Engineer: What stands out about the site on this target?

Analyst: A glycine, in a short loop just after a helix that ends in two tyrosines. With no side chain, it leaves its backbone open to a binder. The target is the C-terminal domain of a chromosomal replication initiator protein, DnaA, from marine sediment metagenome. The binder is a nanobody. Structures and outcomes here are all computed by a prediction model; no assay has tested any of them.

Engineer: Which sequences do we start from?

Analyst: Both are numbered sequentially along the chain.
Target: MTTSWIAIRPQLVLKNVAEYYGFTMAVLCSRVKYKEIVRARDAFVWLARERKSMSWPSIGRVLNKHHTTCMAAHHRAQKLIQTDPLFSQEILFIEALLEAPPAYYTAIAIH
Starting nanobody, the first parent: EVQLVESGGGLVQPGGSLRLSCTTSTSGLTLNREGWYRQAPGKQRELVASIFTNGVALYADSMKGRFTISRDNARNTVFLEMNNLTTEDTAVYYCNAVLRDPYGIASQYWGQGTQVTVSS

Backbone model:
Amino acid sequence: MTTSWIAIRPQLVLKNVAEYYGFTMAVLCSRVKYKEIVRARDAFVWLARERKSMSWPSIGRVLNKHHTTCMAAHHRAQKLIQTDPLFSQEILFIEALLEAPPAYYTAIAIH
Amino acid sequence: EVQLVESGGGLVQPGGSLRLSCTTSTSGLTLNREGWYRQAPGKQRELVASIFTNGVALYADSMKGRFTISRDNARNTVFLEMNNLTTEDTAVYYCNAVLRDPYGIASQYWGQGTQVTVSS
């Protein structure tokens, strides 16, 4: 069964981006500007835009950022996908966290 | 201080198996996830597999079905079981850990690498 990205709540996307990169959602929504945090925000914006078709203002409301900041983040993410093969793999892993797992992919519930 | 100690690499014939291990000292930080990367001669480093502390595992498409990542939570040790190895799996394999401080800031930590060589 194909996962509908439109039905996935934006906060769940943000949560899984944060979990993958190791940050809290609060840190991603904060004003902190370390390059690794910026990378995580860029990944979220790219997924929200390209997979969920969210508007720039809607992305900004989720991330607590101005819509122009989100447009810049998306532009950086597009460049990273072209220039940084690890970023592309990171996106694929985050997508896998949000989609139905493959047969060899194991999801274990947290107690 | 955070330390990652890898072991288990070596020489193996095609079709063989190896098990890599990596023990992480967290130095009071919160362990988020661990993983294995590899770098073959003349190639860029690539992600092989990742595992979260809750046991959720992710694999690069080319590794699916042959490699298994697992962890021992009590010992902060991650394993990579590699089966049906081919010469294309020859690389230096690196352990990676992502740890988070009390303020929610994450950093990556790397082991020194362990050589895996698949040749007849």
């Amino acid at each position: 069964m194909t996962t509908s990205w439109i039905a996935i709540r934006p906060q769940l996307v943000l949560k899984n981006v944060a979990e993958y990169y190791g940050f809290t959602m609060a840190v991603l929504c904060s004003r902190v500007k370390y390059k690794e945090i910026v990378r995580a925000r860029d990944a979220f914006v790219w997924l929200a835009r390209e997979r969920k078709s969210m508007s720039w203002p809607s992305i900004g409301r989720v991330l607590n950022k101005h819509h122009t900041t989100c447009m810049a983040a998306h532009h950086r993410a597009q460049k990273l996908i072209q220039t940084d093969p690890l970023f592309s793999q990171e996106i694929l892993f985050i997508e896998a966290l949000l989609e139905a797992p493959p047969a060899y992919y194991t999801a274990i519930a947290i107690h | 201080e955070v330390q990652l100690v890898e072991s288990g690499g070596g020489l193996v014939q095609p079709g063989g198996s190896l098990r890599l291990s990596c023990t992480t000292s967290t130095s009071g930080l919160t362990l988020n996830r661990e993983g294995w990367y590899r770098q073959a001669p003349g190639k860029q480093r690539e992600l092989v597999a990742s595992i979260f502390t809750n046991g959720v595992a992710l694999y690069a498409d080319s590794m699916k079905g042959r490699f298994t990542i697992s962890r021992d939570n009590a010992r902060n040790t991650v394993f990579l079981e590699m089966n049906n190895l081919t010469t294309e799996d020859t690389a230096v394999y690196y352990c990676n850990a992502v740890l988070r401080d009390p303020y929610g800031i994450a950093s990556q930590y790397w082991g020194q690498g362990t050589q895996v060589t698949v040749s007849s």
The glycine is target Gly22, followed by Phe23 and Thr24. In the starting model, binder Arg33 and Arg100 reach the backbone of target Tyr20 and Gly22, while binder Leu47, Phe52 and Leu58 cover target Phe93 and Leu97.

Engineer: What happens to affinity for the target when Asn32 to Lys, in CDR1, and Ala106 to Gln, in CDR3, are introduced together?

Analyst: Predicted affinity falls, by a large margin, and the parent stays. In the parent, Asn32 hydrogen-bonds to the backbone of target Glu19 and touches Gly22, while Ala106 rests on Gly22 and Phe23. With both substitutions, the model finds no placement it trusts. Two longer side chains may crowd the loop, but the pair can't be separated here.

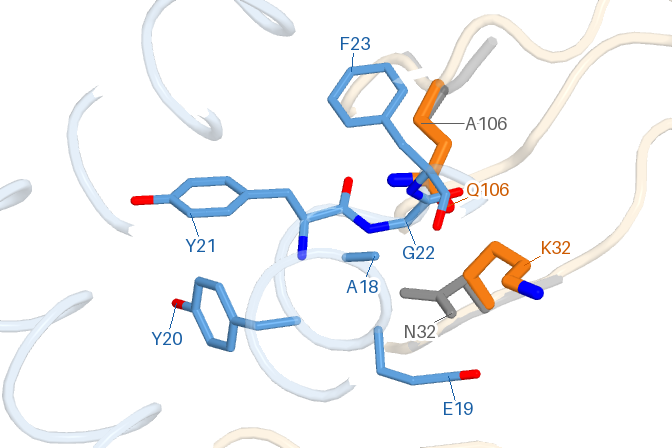
Asn32 to Lys and Ala106 to Gln near target Glu19, Tyr20, Gly22 and Phe23, with old side chains gray, new ones orange and target residues blue. Dashes in these pictures mark polar contacts in a single prediction; the text goes by what most predictions agree on, which may be fewer bonds.

Engineer: Assuming the Ala106 to Tyr mutant were built, would it beat the parent at binding the target?

Analyst: Probably not; it is predicted to fall far short, so the parent is unchanged. Ala106 makes small contacts with target Gly22 and Phe23, and with Tyr there the docked arrangement is no longer reliable. The likely reason is size: a bulky ring replaces a methyl group against a close-fitting loop.

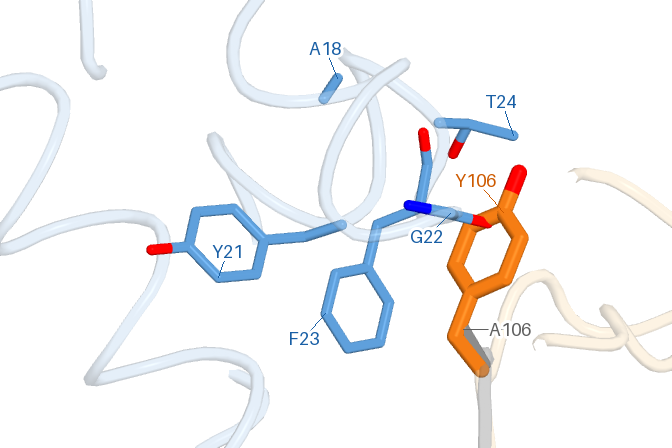
Ala106 to Tyr, laid onto the earlier pose, beside target Gly22, Phe23 and Thr24.

Engineer: Is Asn54 to Tyr in CDR2, combined with Arg100 to Thr in CDR3, something I'd regret ordering, binding-wise?

Analyst: Probably; predicted binding gets much worse, and the parent holds. Asn54 has no steady target contact. Arg100 hydrogen-bonds to the backbone of target Gly22 and lies against Phe23. The mutant has no dependable pose. Thr is shorter and uncharged, so losing Arg100's reach may matter, though Tyr54 could share the blame.

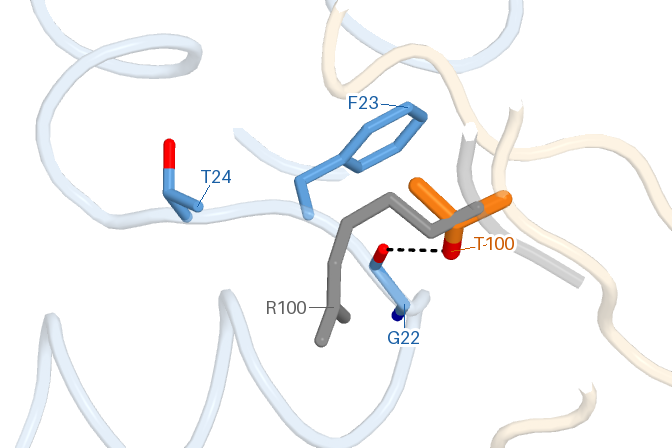
Arg100 to Thr near target Gly22, Phe23 and Thr24.

Engineer: Does the Arg100 to His mutant outperform the parent at binding?

Analyst: No, it is predicted to underperform badly, and the parent remains. This substitution stands alone, so the loss belongs to position 100. His can still form hydrogen bonds, but the model doesn't recover a convincing complex. His is shorter than Arg and less reliably charged, which probably leaves the contacts with target Gly22 and Phe23 unreplaced.

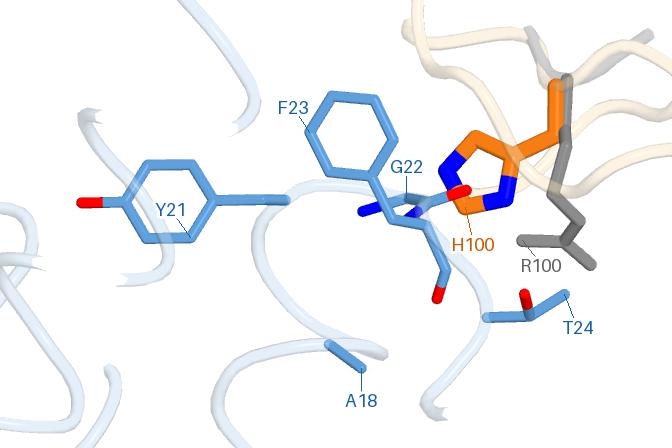
Arg100 to His, laid onto the earlier pose, near target Gly22, Phe23 and Thr24.

Engineer: Does Ala106 to Gly strengthen or weaken the complex with the target?

Analyst: It strengthens it, by prediction, and clearly enough to become the new parent. Ala106 touched target Gly22 and Phe23 through its side chain. Gly106 instead forms a backbone-to-backbone hydrogen bond with target Gly22. Removing the methyl group probably lets the two chains come close enough for that bond.

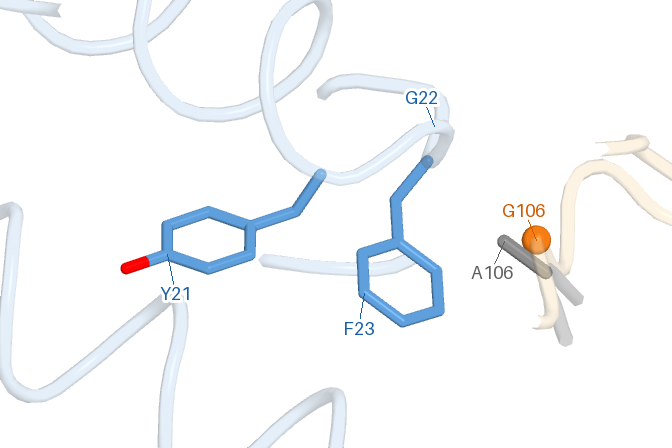
Ala106 to Gly near target Tyr21, Gly22 and Phe23.

Engineer: What happens to affinity when Thr53 to Trp, in CDR2, and Gly106 to Ile are introduced into this parent?

Analyst: Predicted affinity falls steeply, and the Gly106 parent stays. Thr53 has no steady contact with the target, whereas Gly106 holds its backbone bond to target Gly22. The mutant gives no trustworthy pose. Ile is a bulky replacement for Gly, which may be enough to disturb the loop, but Trp53 changes at the same time.

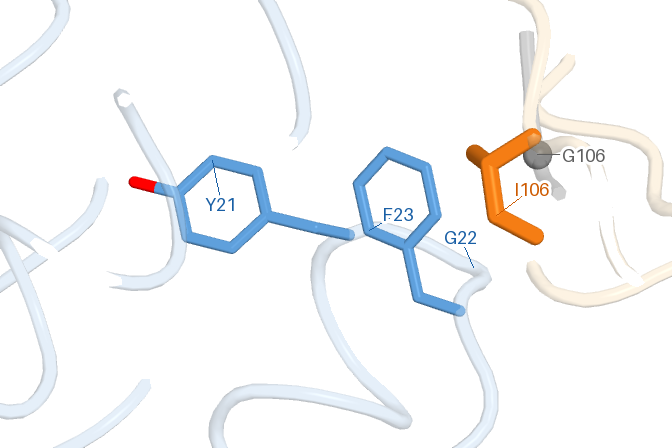
Gly106 to Ile, laid onto the earlier pose, near target Tyr21, Gly22 and Phe23.

Engineer: Assuming Gly106 to Val were built on its own, would it beat the parent?

Analyst: Probably not; the prediction puts it far behind, and the parent is kept. Here nothing else changes. The backbone bond to target Gly22 is no longer supported by a credible pose. Val's branched side chain likely needs room that this contact doesn't offer.

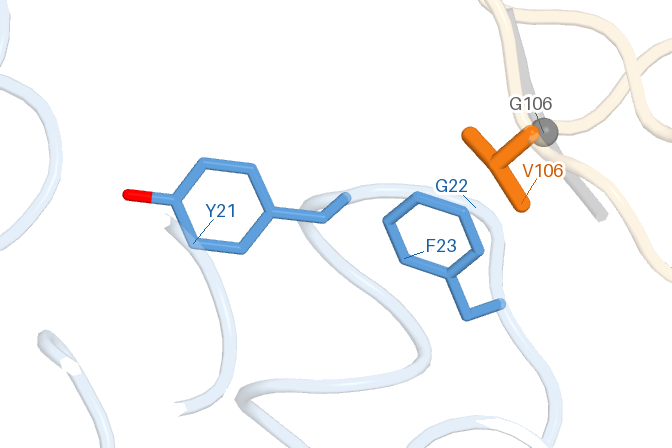
Gly106 to Val, laid onto the earlier pose, near target Tyr21, Gly22 and Phe23.

Engineer: Is Val56 to Lys in CDR2, together with Gly106 to Ala, something I'd regret ordering, binding-wise?

Analyst: Probably; predicted binding gets much worse, and the parent stands. Val56 lies against target Tyr104, and Gly106 bonds to target Gly22; neither contact survives in a reliable model. Ala106 alone would simply restore the starting design, which did give a usable pose. So the collapse probably owes much to Lys56, which puts a charge where a greasy side chain met an aromatic ring.

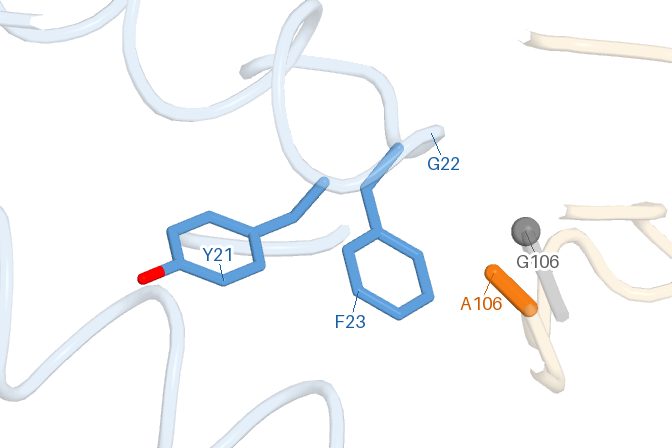
Gly106 to Ala near target Tyr21, Gly22 and Phe23.

Engineer: Does Gly104 to Glu, also in CDR3, outperform the parent?

Analyst: No, it is predicted to underperform by a wide margin, so the parent is retained. Gly104 forms a backbone-to-backbone hydrogen bond with target Thr24. With Glu, the model loses confidence in the whole arrangement. A large, charged side chain probably doesn't suit this close backbone contact.

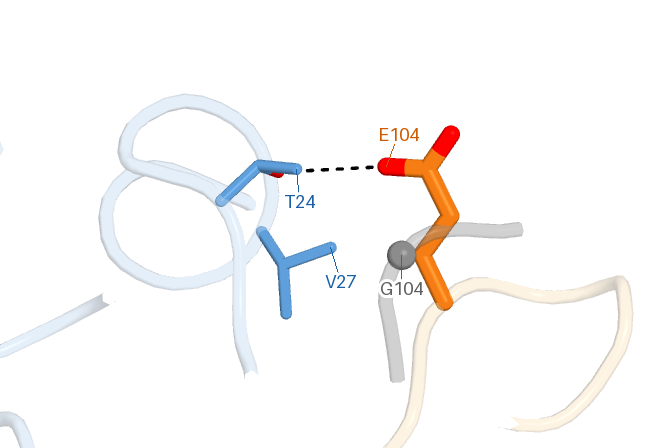
Gly104 to Glu near target Thr24 and Val27.

Engineer: Does Asn32 to Tyr plus Arg33 to Val, both in CDR1, strengthen or weaken the complex?

Analyst: It weakens it severely, by prediction, and the parent carries on. Asn32 bonds to the backbone of target Glu19; Arg33 bonds to the backbone of target Tyr20 and lies against its side chain. No convincing pose remains. Val can't make a side-chain hydrogen bond, a plausible cause, but Tyr32 may contribute too.

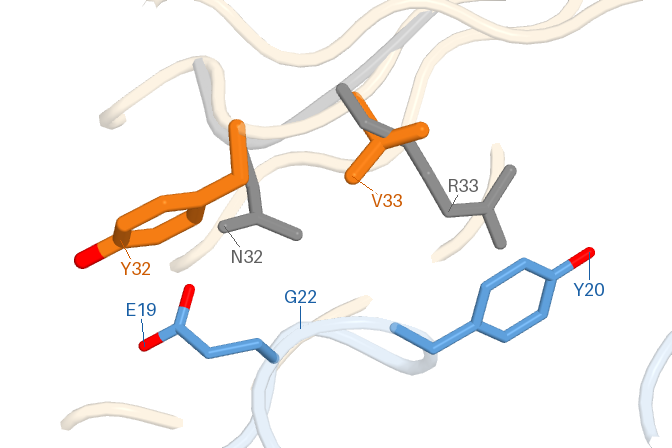
Asn32 to Tyr and Arg33 to Val, laid onto the earlier pose, near target Glu19, Tyr20 and Gly22.

Engineer: What happens to affinity when Gly106 to Ile is introduced without the Trp?

Analyst: Predicted affinity still falls sharply, and the parent is unchanged. The backbone bond to target Gly22 again has no reliable replacement. Ile106 is therefore enough by itself to spoil the prediction, most likely through its bulk.

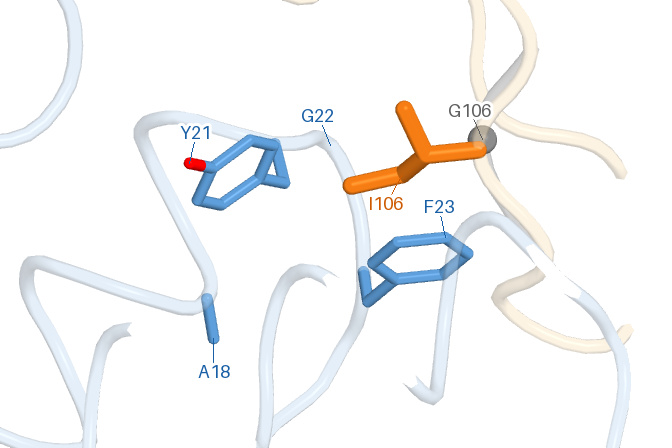
Gly106 to Ile alone, laid onto the earlier pose, near target Gly22 and Phe23.

Engineer: Assuming Ile105 to Met, next door in CDR3, were built, would it beat the parent?

Analyst: Probably not; they're predicted to be about even, so the parent keeps Ile105. Ile105 touches target Phe23, Val27 and Tyr34. Met105 keeps Val27 and Tyr34, and exchanges Phe23 for Ile37. Both side chains are greasy and similar in size, which probably explains the tie.

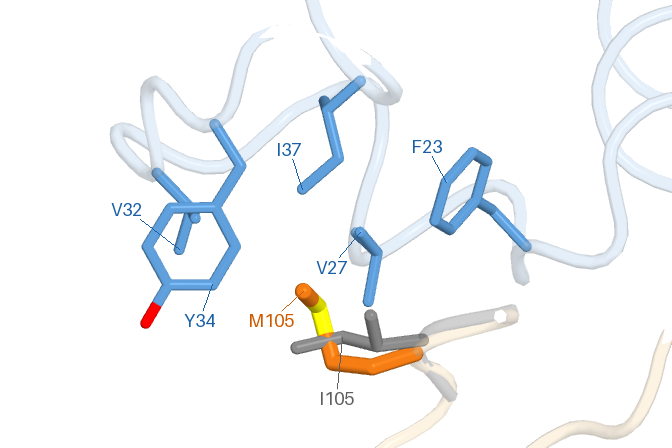
Ile105 to Met near target Phe23, Val27, Tyr34 and Ile37.

Engineer: Is Ser107 to Phe, at the far side of Gly106, something I'd regret ordering?

Analyst: No, it is predicted to improve binding plainly, and it joins Gly106 in the new parent. The contacts don't explain why: neither Ser107 nor Phe107 has a steady one with the target.

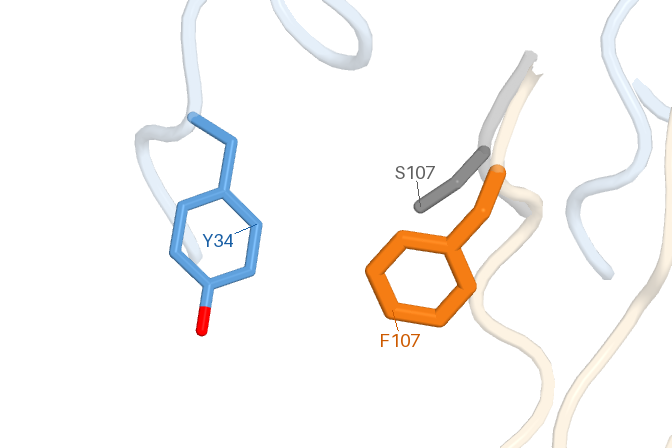
Ser107 to Phe, with target Tyr34 drawn.

Engineer: Does Tyr103 to Phe in CDR3 outperform this parent?

Analyst: No, the two are predicted to perform alike, and the parent keeps Tyr103. Either ring only grazes target Val27. The substitution removes just a hydroxyl group, which apparently does little for binding here.

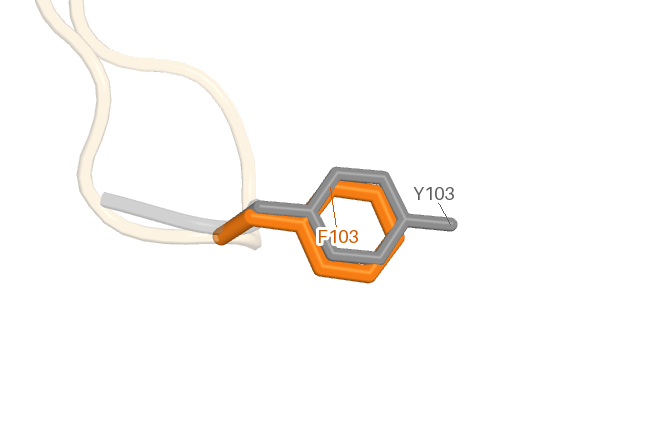
Tyr103 to Phe, with no target residue close enough to be drawn.

Engineer: Does Asn32 to Gln with Glu34 to Gln, both in CDR1, strengthen or weaken the complex?

Analyst: It strengthens it, by prediction, a plain gain that makes this the new parent. Yet contacts are lost: Asn32's bond to target Glu19, a salt bridge from Arg100 to Glu19, and Gly106's backbone bond to Gly22. Gln32 only brushes Gly22, Gln34 has no steady contact, and Arg100 now lies against Thr24. That tally doesn't account for the gain, and the two substitutions can't be credited separately.

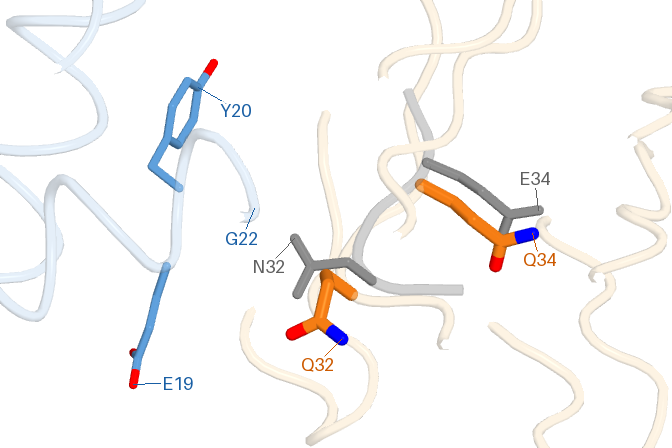
Asn32 to Gln and Glu34 to Gln near target Glu19, Tyr20 and Gly22.

Engineer: What happens to affinity when Arg33 to Asn is introduced?

Analyst: Predicted affinity falls heavily, and the parent stays. Arg33 bonds to the backbone of target Tyr20 and covers its side chain; with Asn, the pose is no longer dependable. Asn is polar but shorter and uncharged, so it probably can't do both jobs.

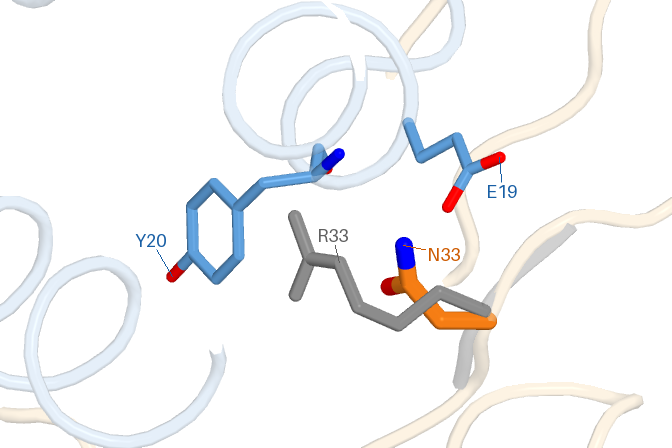
Arg33 to Asn, laid onto the earlier pose, near target Glu19 and Tyr20.

Engineer: So which design finishes best?

Analyst: The parent with Gln32, Gln34, Gly106 and Phe107, predicted to bind far better than the start.
Final nanobody: EVQLVESGGGLVQPGGSLRLSCTTSTSGLTLQRQGWYRQAPGKQRELVASIFTNGVALYADSMKGRFTISRDNARNTVFLEMNNLTTEDTAVYYCNAVLRDPYGIGFQYWGQGTQVTVSS

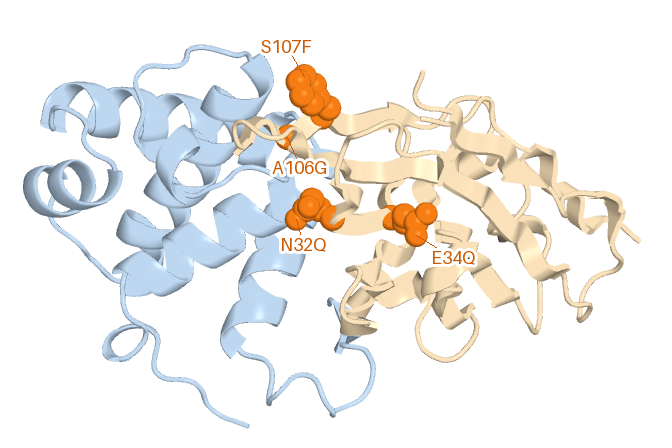
The whole final complex, with the target pale blue, the binder pale orange and the changed side chains as orange spheres.

Engineer: What does this target want from a binder?

Analyst: The predictions favor keeping Arg at binder positions 33 and 100, where long, charged side chains reach the backbone around target Tyr20, Gly22 and Phe23. They favor Gly at 106: Ala is tolerated in the start, but Val, Ile and Tyr each fail alone. Gly104 also looks worth keeping, though only Glu was tried. Position 105 wants a greasy side chain, Ile or Met, over target Val27. Leu47, Phe52 and Leu58 cover the greasy patch at Phe93 and Leu97, but were never varied. Avoid bulk near Gly22 and, more tentatively, a charge at 56. Phe107 and the Gln32 and Gln34 pair are favored by outcome, without a clear contact to explain either.